# Designing a minibinder for an HTH LytTR-type domain

The target is an HTH LytTR-type domain-containing protein from Bacteroidota.

Target sequence: MKKIPLHKDDIQLIRQTIFSATQYIFIPVERSFLRLFLCDIIWIEAAGSYVKFHTFHGIYLSLFNLKEAMNRLPADKFSRINQSVIINIIWIDWFDKDQMILANGLPFGFGKDGKKDLIQKIYIL

Starting binder: SRRERRARRLAYRLARKYGLTAEELVLRIAAEPGMASEAFYLYLLLNPRGFSEAFRRWFREAVR

In silico complex, binder last:
Amino acid sequence: MKKIPLHKDDIQLIRQTIFSATQYIFIPVERSFLRLFLCDIIWIEAAGSYVKFHTFHGIYLSLFNLKEAMNRLPADKFSRINQSVIINIIWIDWFDKDQMILANGLPFGFGKDGKKDLIQKIYIL
Amino acid sequence: SRRERRARRLAYRLARKYGLTAEELVLRIAAEPGMASEAFYLYLLLNPRGFSEAFRRWFREAVR
């Protein structure tokens, strides 16, 4: 069955609309600065003197610790759920009292203050 | 946000224009060169719990 391609004008409108709805940052990776939309960052992990940015495009190492990463990221969009992990809130699939599951299926546990931090940042009806 | 609501409305309008479900629209956008970030953003924005299990599995593989 043949797929009907999207019209060029619709592709451009989608791109422009998403760009205006999300933010981007530059992270240092080796000798370069890499542009990432915030939504491309899935989760961030402590790795010694570095942090790993787990992204849609792969894993990037940056010379920060998690405290520095949290200070530089939008606090309303990211939550440090335990001592080793920062989660991008938009990627959360679901969570309960014990664990969080991201849209990619990865499970994480909450640290002592991690659930409180998350709940302060999300809208619960 | 207003910008997120606008993006959601656009996605549903385009899905209707092309005769697609929201899931099918996201797949079509993901197939366009250089549009992977936009497709993932829309996937998250359009409530992935409402998408099929097969698509959610495919999506998990794509973000590895």
């Amino acid at each position: 069955m043949k797929k009907i391609p999207l019209h060029k004008d619709d592709i451009q409108l989608i791109r422009q609309t998403i760009f205006s709805a999300t933010q981007y940052i530059f992270i240092p990776v080796e000798r370069s600065f890499l542009r990432l939309f915030l939504c491309d960052i899935i989760w961030i992990e402590a790795a010694g003197s570095y942090v790993k940015f787990h992204t849609f495009h792969g894993i990037y190492l940056s010379l920060f610790n998690l405290k520095e990463a949290m200070n530089r990221l939008p606090a309303d969009k990211f939550s440090r759920i335990n001592q080793s992990v920062i989660i991008n809130i938009i990627w959360i699939d679901w969570f309960d009292k014990d664990q969080m599951i991201l849209a990619n299926g990865l499970p994480f546990g909450f640290g002592k203050d991690g659930k409180k931090d998350l709940i302060q940042k999300i809208y619960i009806l | 946000s207003r910008r997120e609501r606008r993006a959601r409305r656009l996605a549903y309008r385009l899905a209707r224009k092309y005769g697609l479900t929201a899931e099918e629209l996201v797949l079509r956008i993901a197939a366009e060169p250089g549009m992977a970030s936009e497709a993932f953003y829309l996937y998250l924005l359009l409530n992935p719990r409402g998408f099929s299990e097969a698509f959610r599995r495919w999506f998990r593989e794509a973000v590895r």

All structures and binding outcomes here were computed, and none was measured.

## Contacts near the target's N-terminus

The takeaway for the first candidate, R28L/S37D/F40L, was that predicted binding deteriorated against the starting binder, which remained the reference. No reliable pose emerged. Leucine could not reproduce R28's hydrogen bond to the target's I4 backbone, and aspartate may have repelled target D40, formerly S37's hydrogen-bond partner. F40 had lain against target F56 and W91.

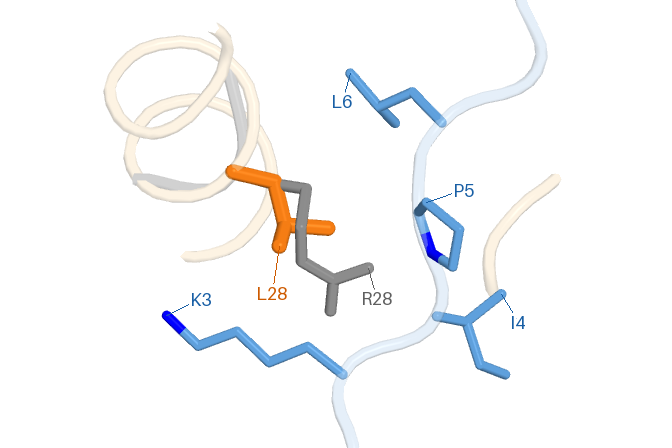
R28L, overlaid on the earlier pose, beside target K3, I4, P5 and L6, with the old side chain gray, the new one orange and the target's residues blue. The close-ups each come from a single predicted structure, whose polar contacts are dashed; the text follows the consensus of the predictions, so the two can differ.

For Y18F/I29Y/E32Q, the prediction was much weaker binding than the reference, again without a dependable pose. Y18 had hydrogen-bonded to target D10 and the H7 backbone, and phenylalanine lacks its hydroxyl. Tyrosine may also have crowded target I14, which I29 had touched, while E32Q neutralized a residue beside target I11.

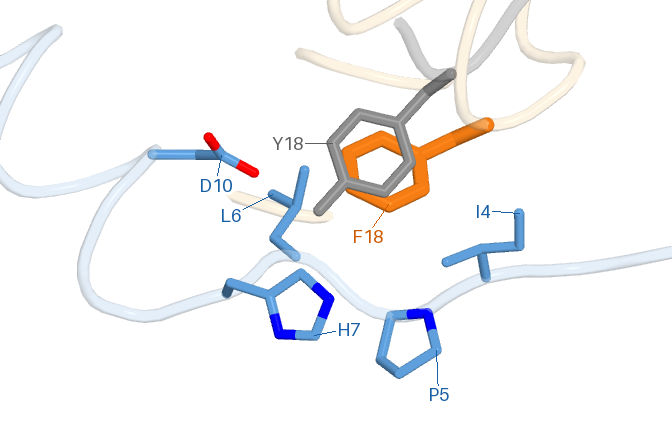
Y18F near target L6, H7 and D10.

On this prediction, Y18E/L44Q would make binding weaker. The pose was uncertain, but glutamate plausibly lost the ring's contact with target L6 and brought a like charge toward target D10. Glutamine put a polar group where L44 had met the target's hydrophobic I90 and W91.

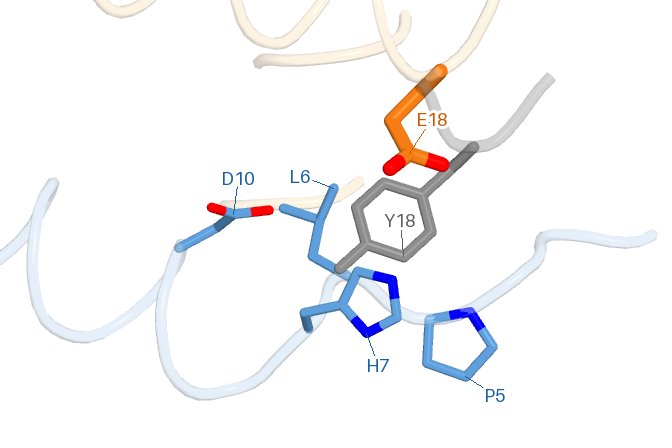
Y18E near target L6, H7 and D10.

## Helix 3 and its surroundings

The takeaway for E38P/F40A was a large predicted improvement, and it became the reference. Near the start of binder helix 3, where proline is often tolerated, P38 kept the contact with target I18 and added F19. A40 still reached target F56 and W91, while binder S37 gained target C39 and binder W58 gained target F56. Shedding charge and bulk may have let the helix settle better, though neither change was tested alone.

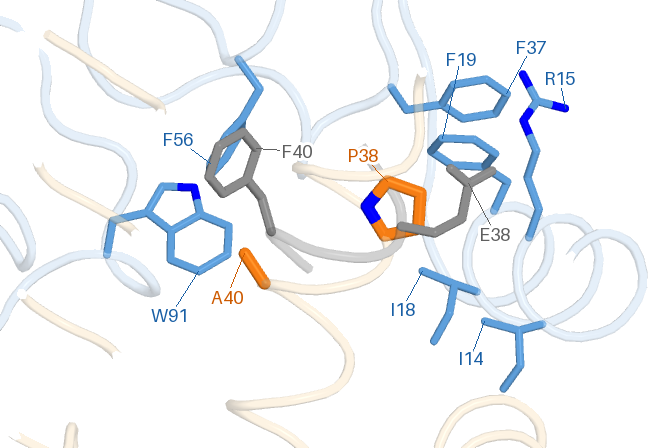
E38P/F40A with target I18, F19, F56 and W91.

The computed call for R3D/I29V/N47F was stronger binding, making this the new reference. In helix 1, D3 stayed against target A21 but lost arginine's hydrogen bond to the target's S20 backbone. V29 still touched target I14, and position 47 remained off the interface. Binder F51 gained target W91, a possible source of the benefit, although binder L10 lost target T17.

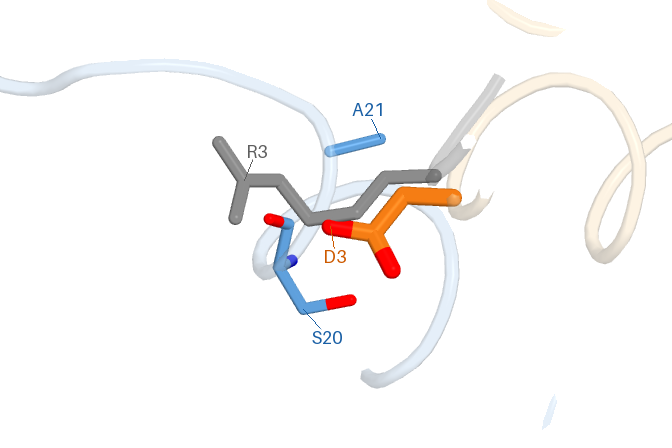
R3D beside target S20 and A21.

As modelled, V29I/F51G would make binding much weaker. Position 29 touched target I14 either way, but glycine abandoned the loop's contacts with target W91, D93 and A103. Losing the ring, and perhaps loosening the loop, seemed the likelier cause.

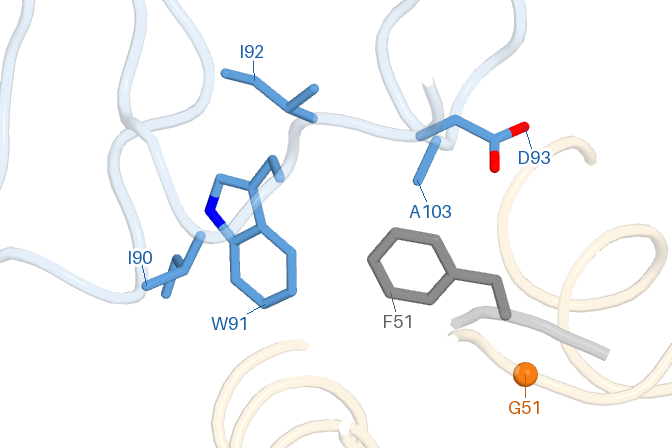
F51G near target W91, D93 and A103.

With A40G/R60K, predicted binding deteriorated. Alanine had rested on target F56 and W91, whereas glycine only grazed W91 and may have destabilized helix 3. Arginine and lysine at position 60 both merely brushed target N104.

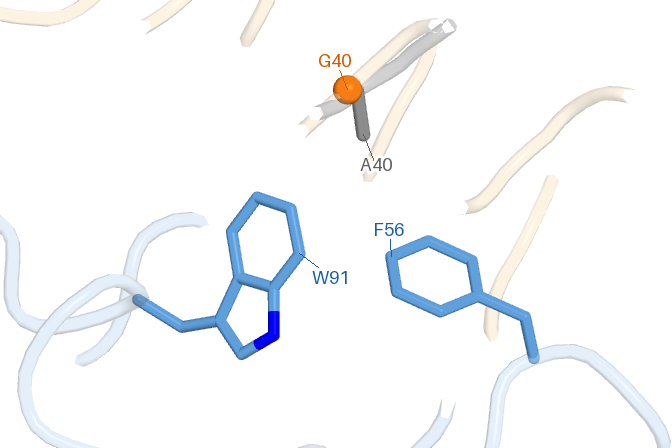
A40G beside target F56 and W91.

## Helices 1 and 4

The prediction for A7D/K17I/R60Q was much weaker binding than the reference, with no trustworthy pose. Isoleucine could not form K17's salt bridge to target D10, and aspartate introduced charge where A7 had skimmed target T17 and I18. Either could have mattered more than the marginal contact at position 60.

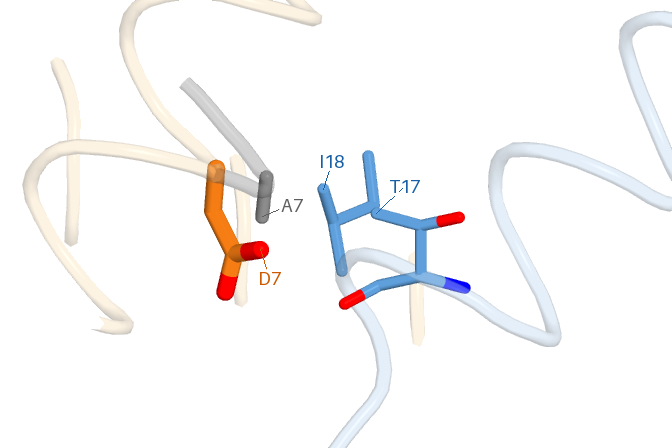
A7D near target T17 and I18.

On this prediction, E24M/P38T/F59M would weaken binding. Position 24 made no lasting contact, and T38 kept target I18 but lost F19. In helix 4, M59 retained phenylalanine's partners, target I42, F56, W91, A103 and N104, though a flexible chain may have fitted them less snugly. Binder Y41 also traded target I90 for A21.

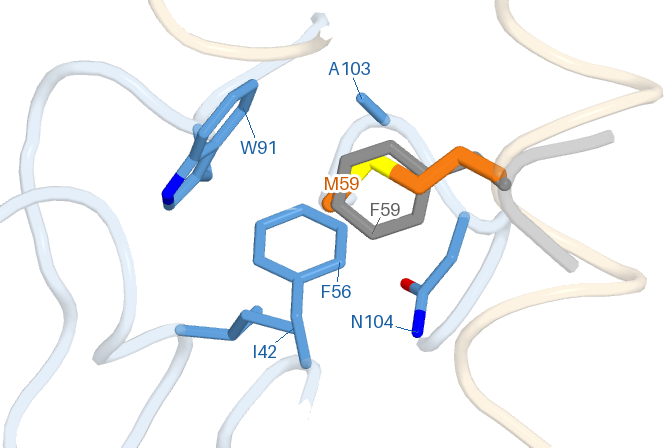
F59M among target I42, F56, W91, A103 and N104.

The takeaway for L14K/F59V was a sharp fall in predicted binding, and no convincing pose was found. Lysine placed a charge where L14 had lain against target D10 and the nonpolar I14. Valine was probably too short to fill F59's site.

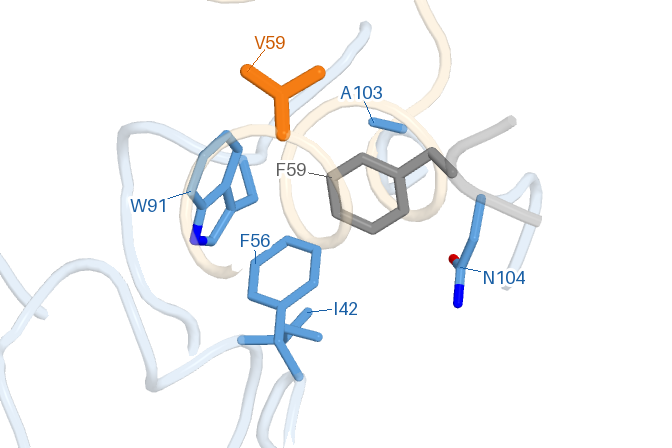
F59V, overlaid on the earlier pose, among target I42, F56, W91, A103 and N104.

## The surface around target D40, F56 and W91

For D3E/Y41E/L44N, the computed call was much weaker binding. Position 3 kept target A21. E41 still reached target I18 and C39 but lost I90, and N44 only grazed target I90 and W91. As with L44Q, polar side chains appeared ill suited to this hydrophobic patch.

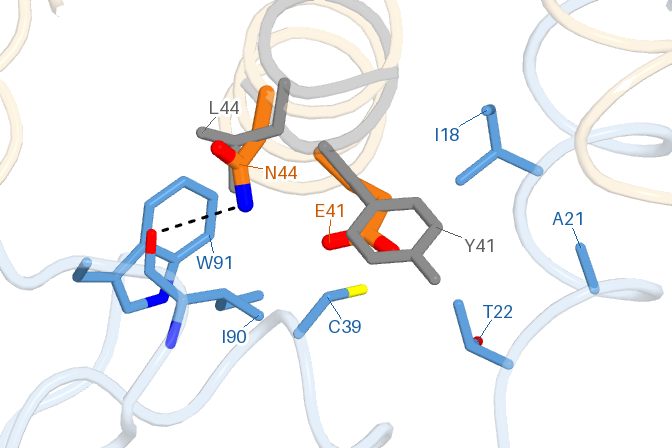
Y41E/L44N with target I18, C39, I90 and W91.

As modelled, S37L/Y41F would make binding weaker. Leucine added contacts with target F19 and H57 but gave up serine's hydrogen bond to target D40. F41 kept tyrosine's partners and added target T22. Binder A36 and W58 both lost target F56, suggesting that the extra bulk disturbed neighboring packing.

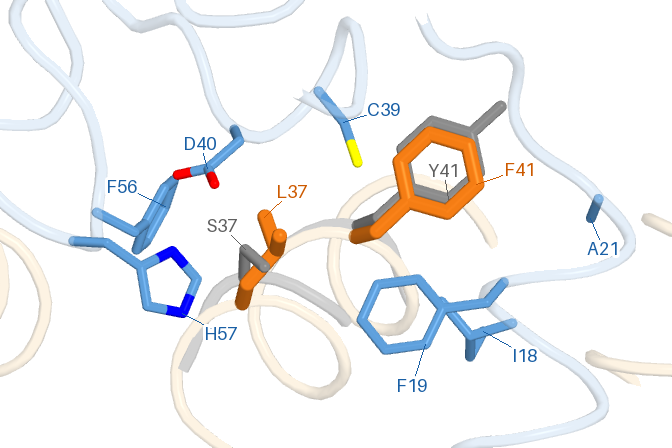
S37L/Y41F with target I18, F19, C39, D40 and H57.

With E53R/R56K, predicted binding improved, and this candidate became the reference. In helix 4, K56 preserved arginine's salt bridge to target D93, and position 53 had no stable target contact before or after. The contacts did not explain the gain.

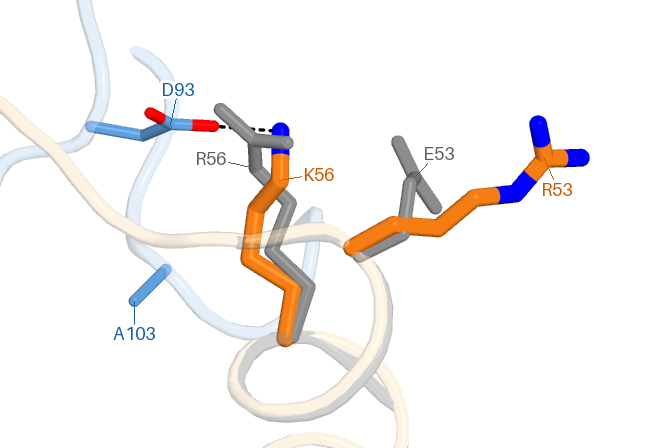
R56K/E53R with target D93 and A103.

The prediction for S37N/W58Y was much weaker binding than the reference. Asparagine still hydrogen-bonded to target D40 but lost C39, while tyrosine fell short of target F56, which W58 had touched. Binder A40 also lost target F56. The hydrogen bond apparently could not compensate for poorer packing.

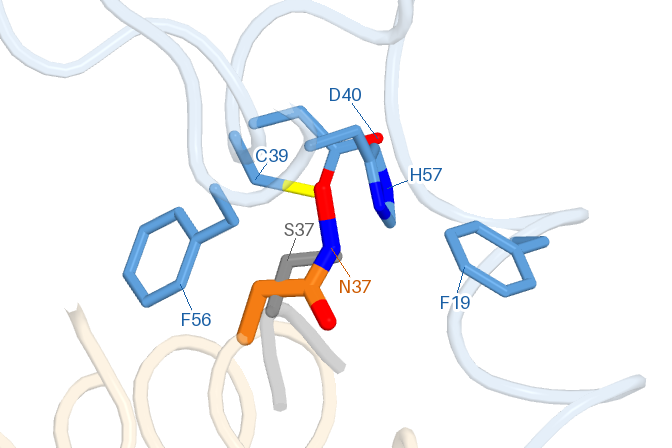
S37N near target C39, D40 and F56.

On this prediction, F51G/F59L would make binding far weaker. Glycine again removed the loop's contacts, and L59 kept target W91 and A103 but lost I42, F56 and N104. Both candidates containing F51G fared badly, supporting a role for that ring without isolating it.

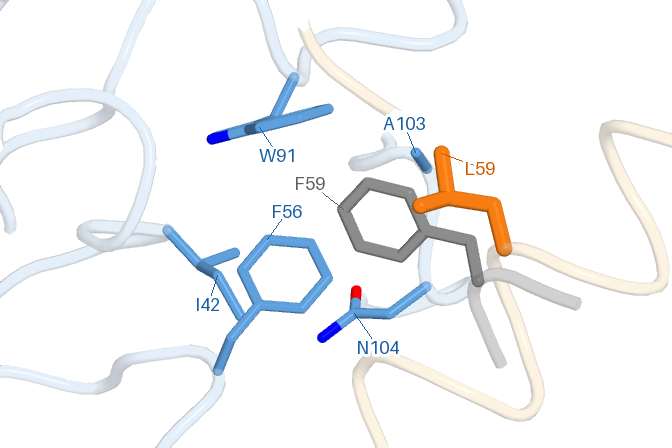
F59L among target I42, F56, W91, A103 and N104.

The takeaway for M35A/A40H/F59V was a large predicted deterioration. M35 had covered target I11, I14 and R15, whereas alanine only brushed R15. V59 retained just target F56 and N104. H40 added hydrogen bonds to target D40 and the C39 backbone, but may have displaced binder S37, which lost its packing against both.

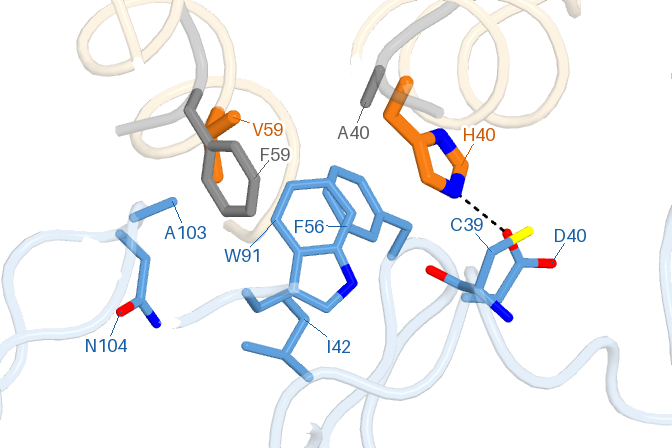
F59V/A40H with target C39, D40, F56, W91 and N104.

## What the predictions favor

The best design carried R3D, I29V, E38P, F40A, N47F, E53R and R56K. It was predicted to bind far better than the starting binder, with a confidently modelled interface.

Final binder: SRDERRARRLAYRLARKYGLTAEELVLRVAAEPGMASPAAYLYLLLFPRGFSRAFKRWFREAVR

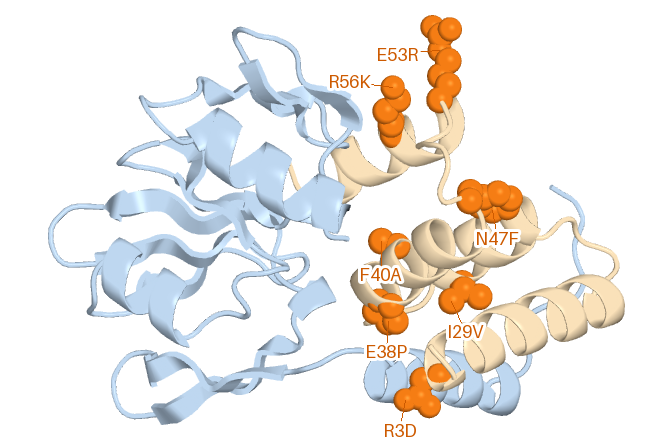
The final complex, with the target pale blue, the binder pale orange and side chains that differ from the start as orange spheres.

Because changes came in groups, the preferences at individual positions are inferences. The predictions favored covering two hydrophobic surfaces. Binder L14, V29, M35 and P38 met the target helix bearing I11, I14, I18 and F19. Binder L44, F51, W58 and F59 covered the region around target F56, I90 and W91, and binder Y41 linked the two surfaces. Large aromatic side chains were preferred at 51, 58 and 59. Between them, small residues suited helix 3: serine at 37, and alanine at 40 over both glycine and bulkier choices.

The favored polar contacts ran from binder K17 and Y18 to target D10, R28 to the target's I4 backbone, S37 to target D40, and K56 to target D93. The predictions argued against placing acids beside those aspartates, putting polar residues at binder positions 14, 41 and 44, or trimming the side chains that covered the hydrophobic surfaces.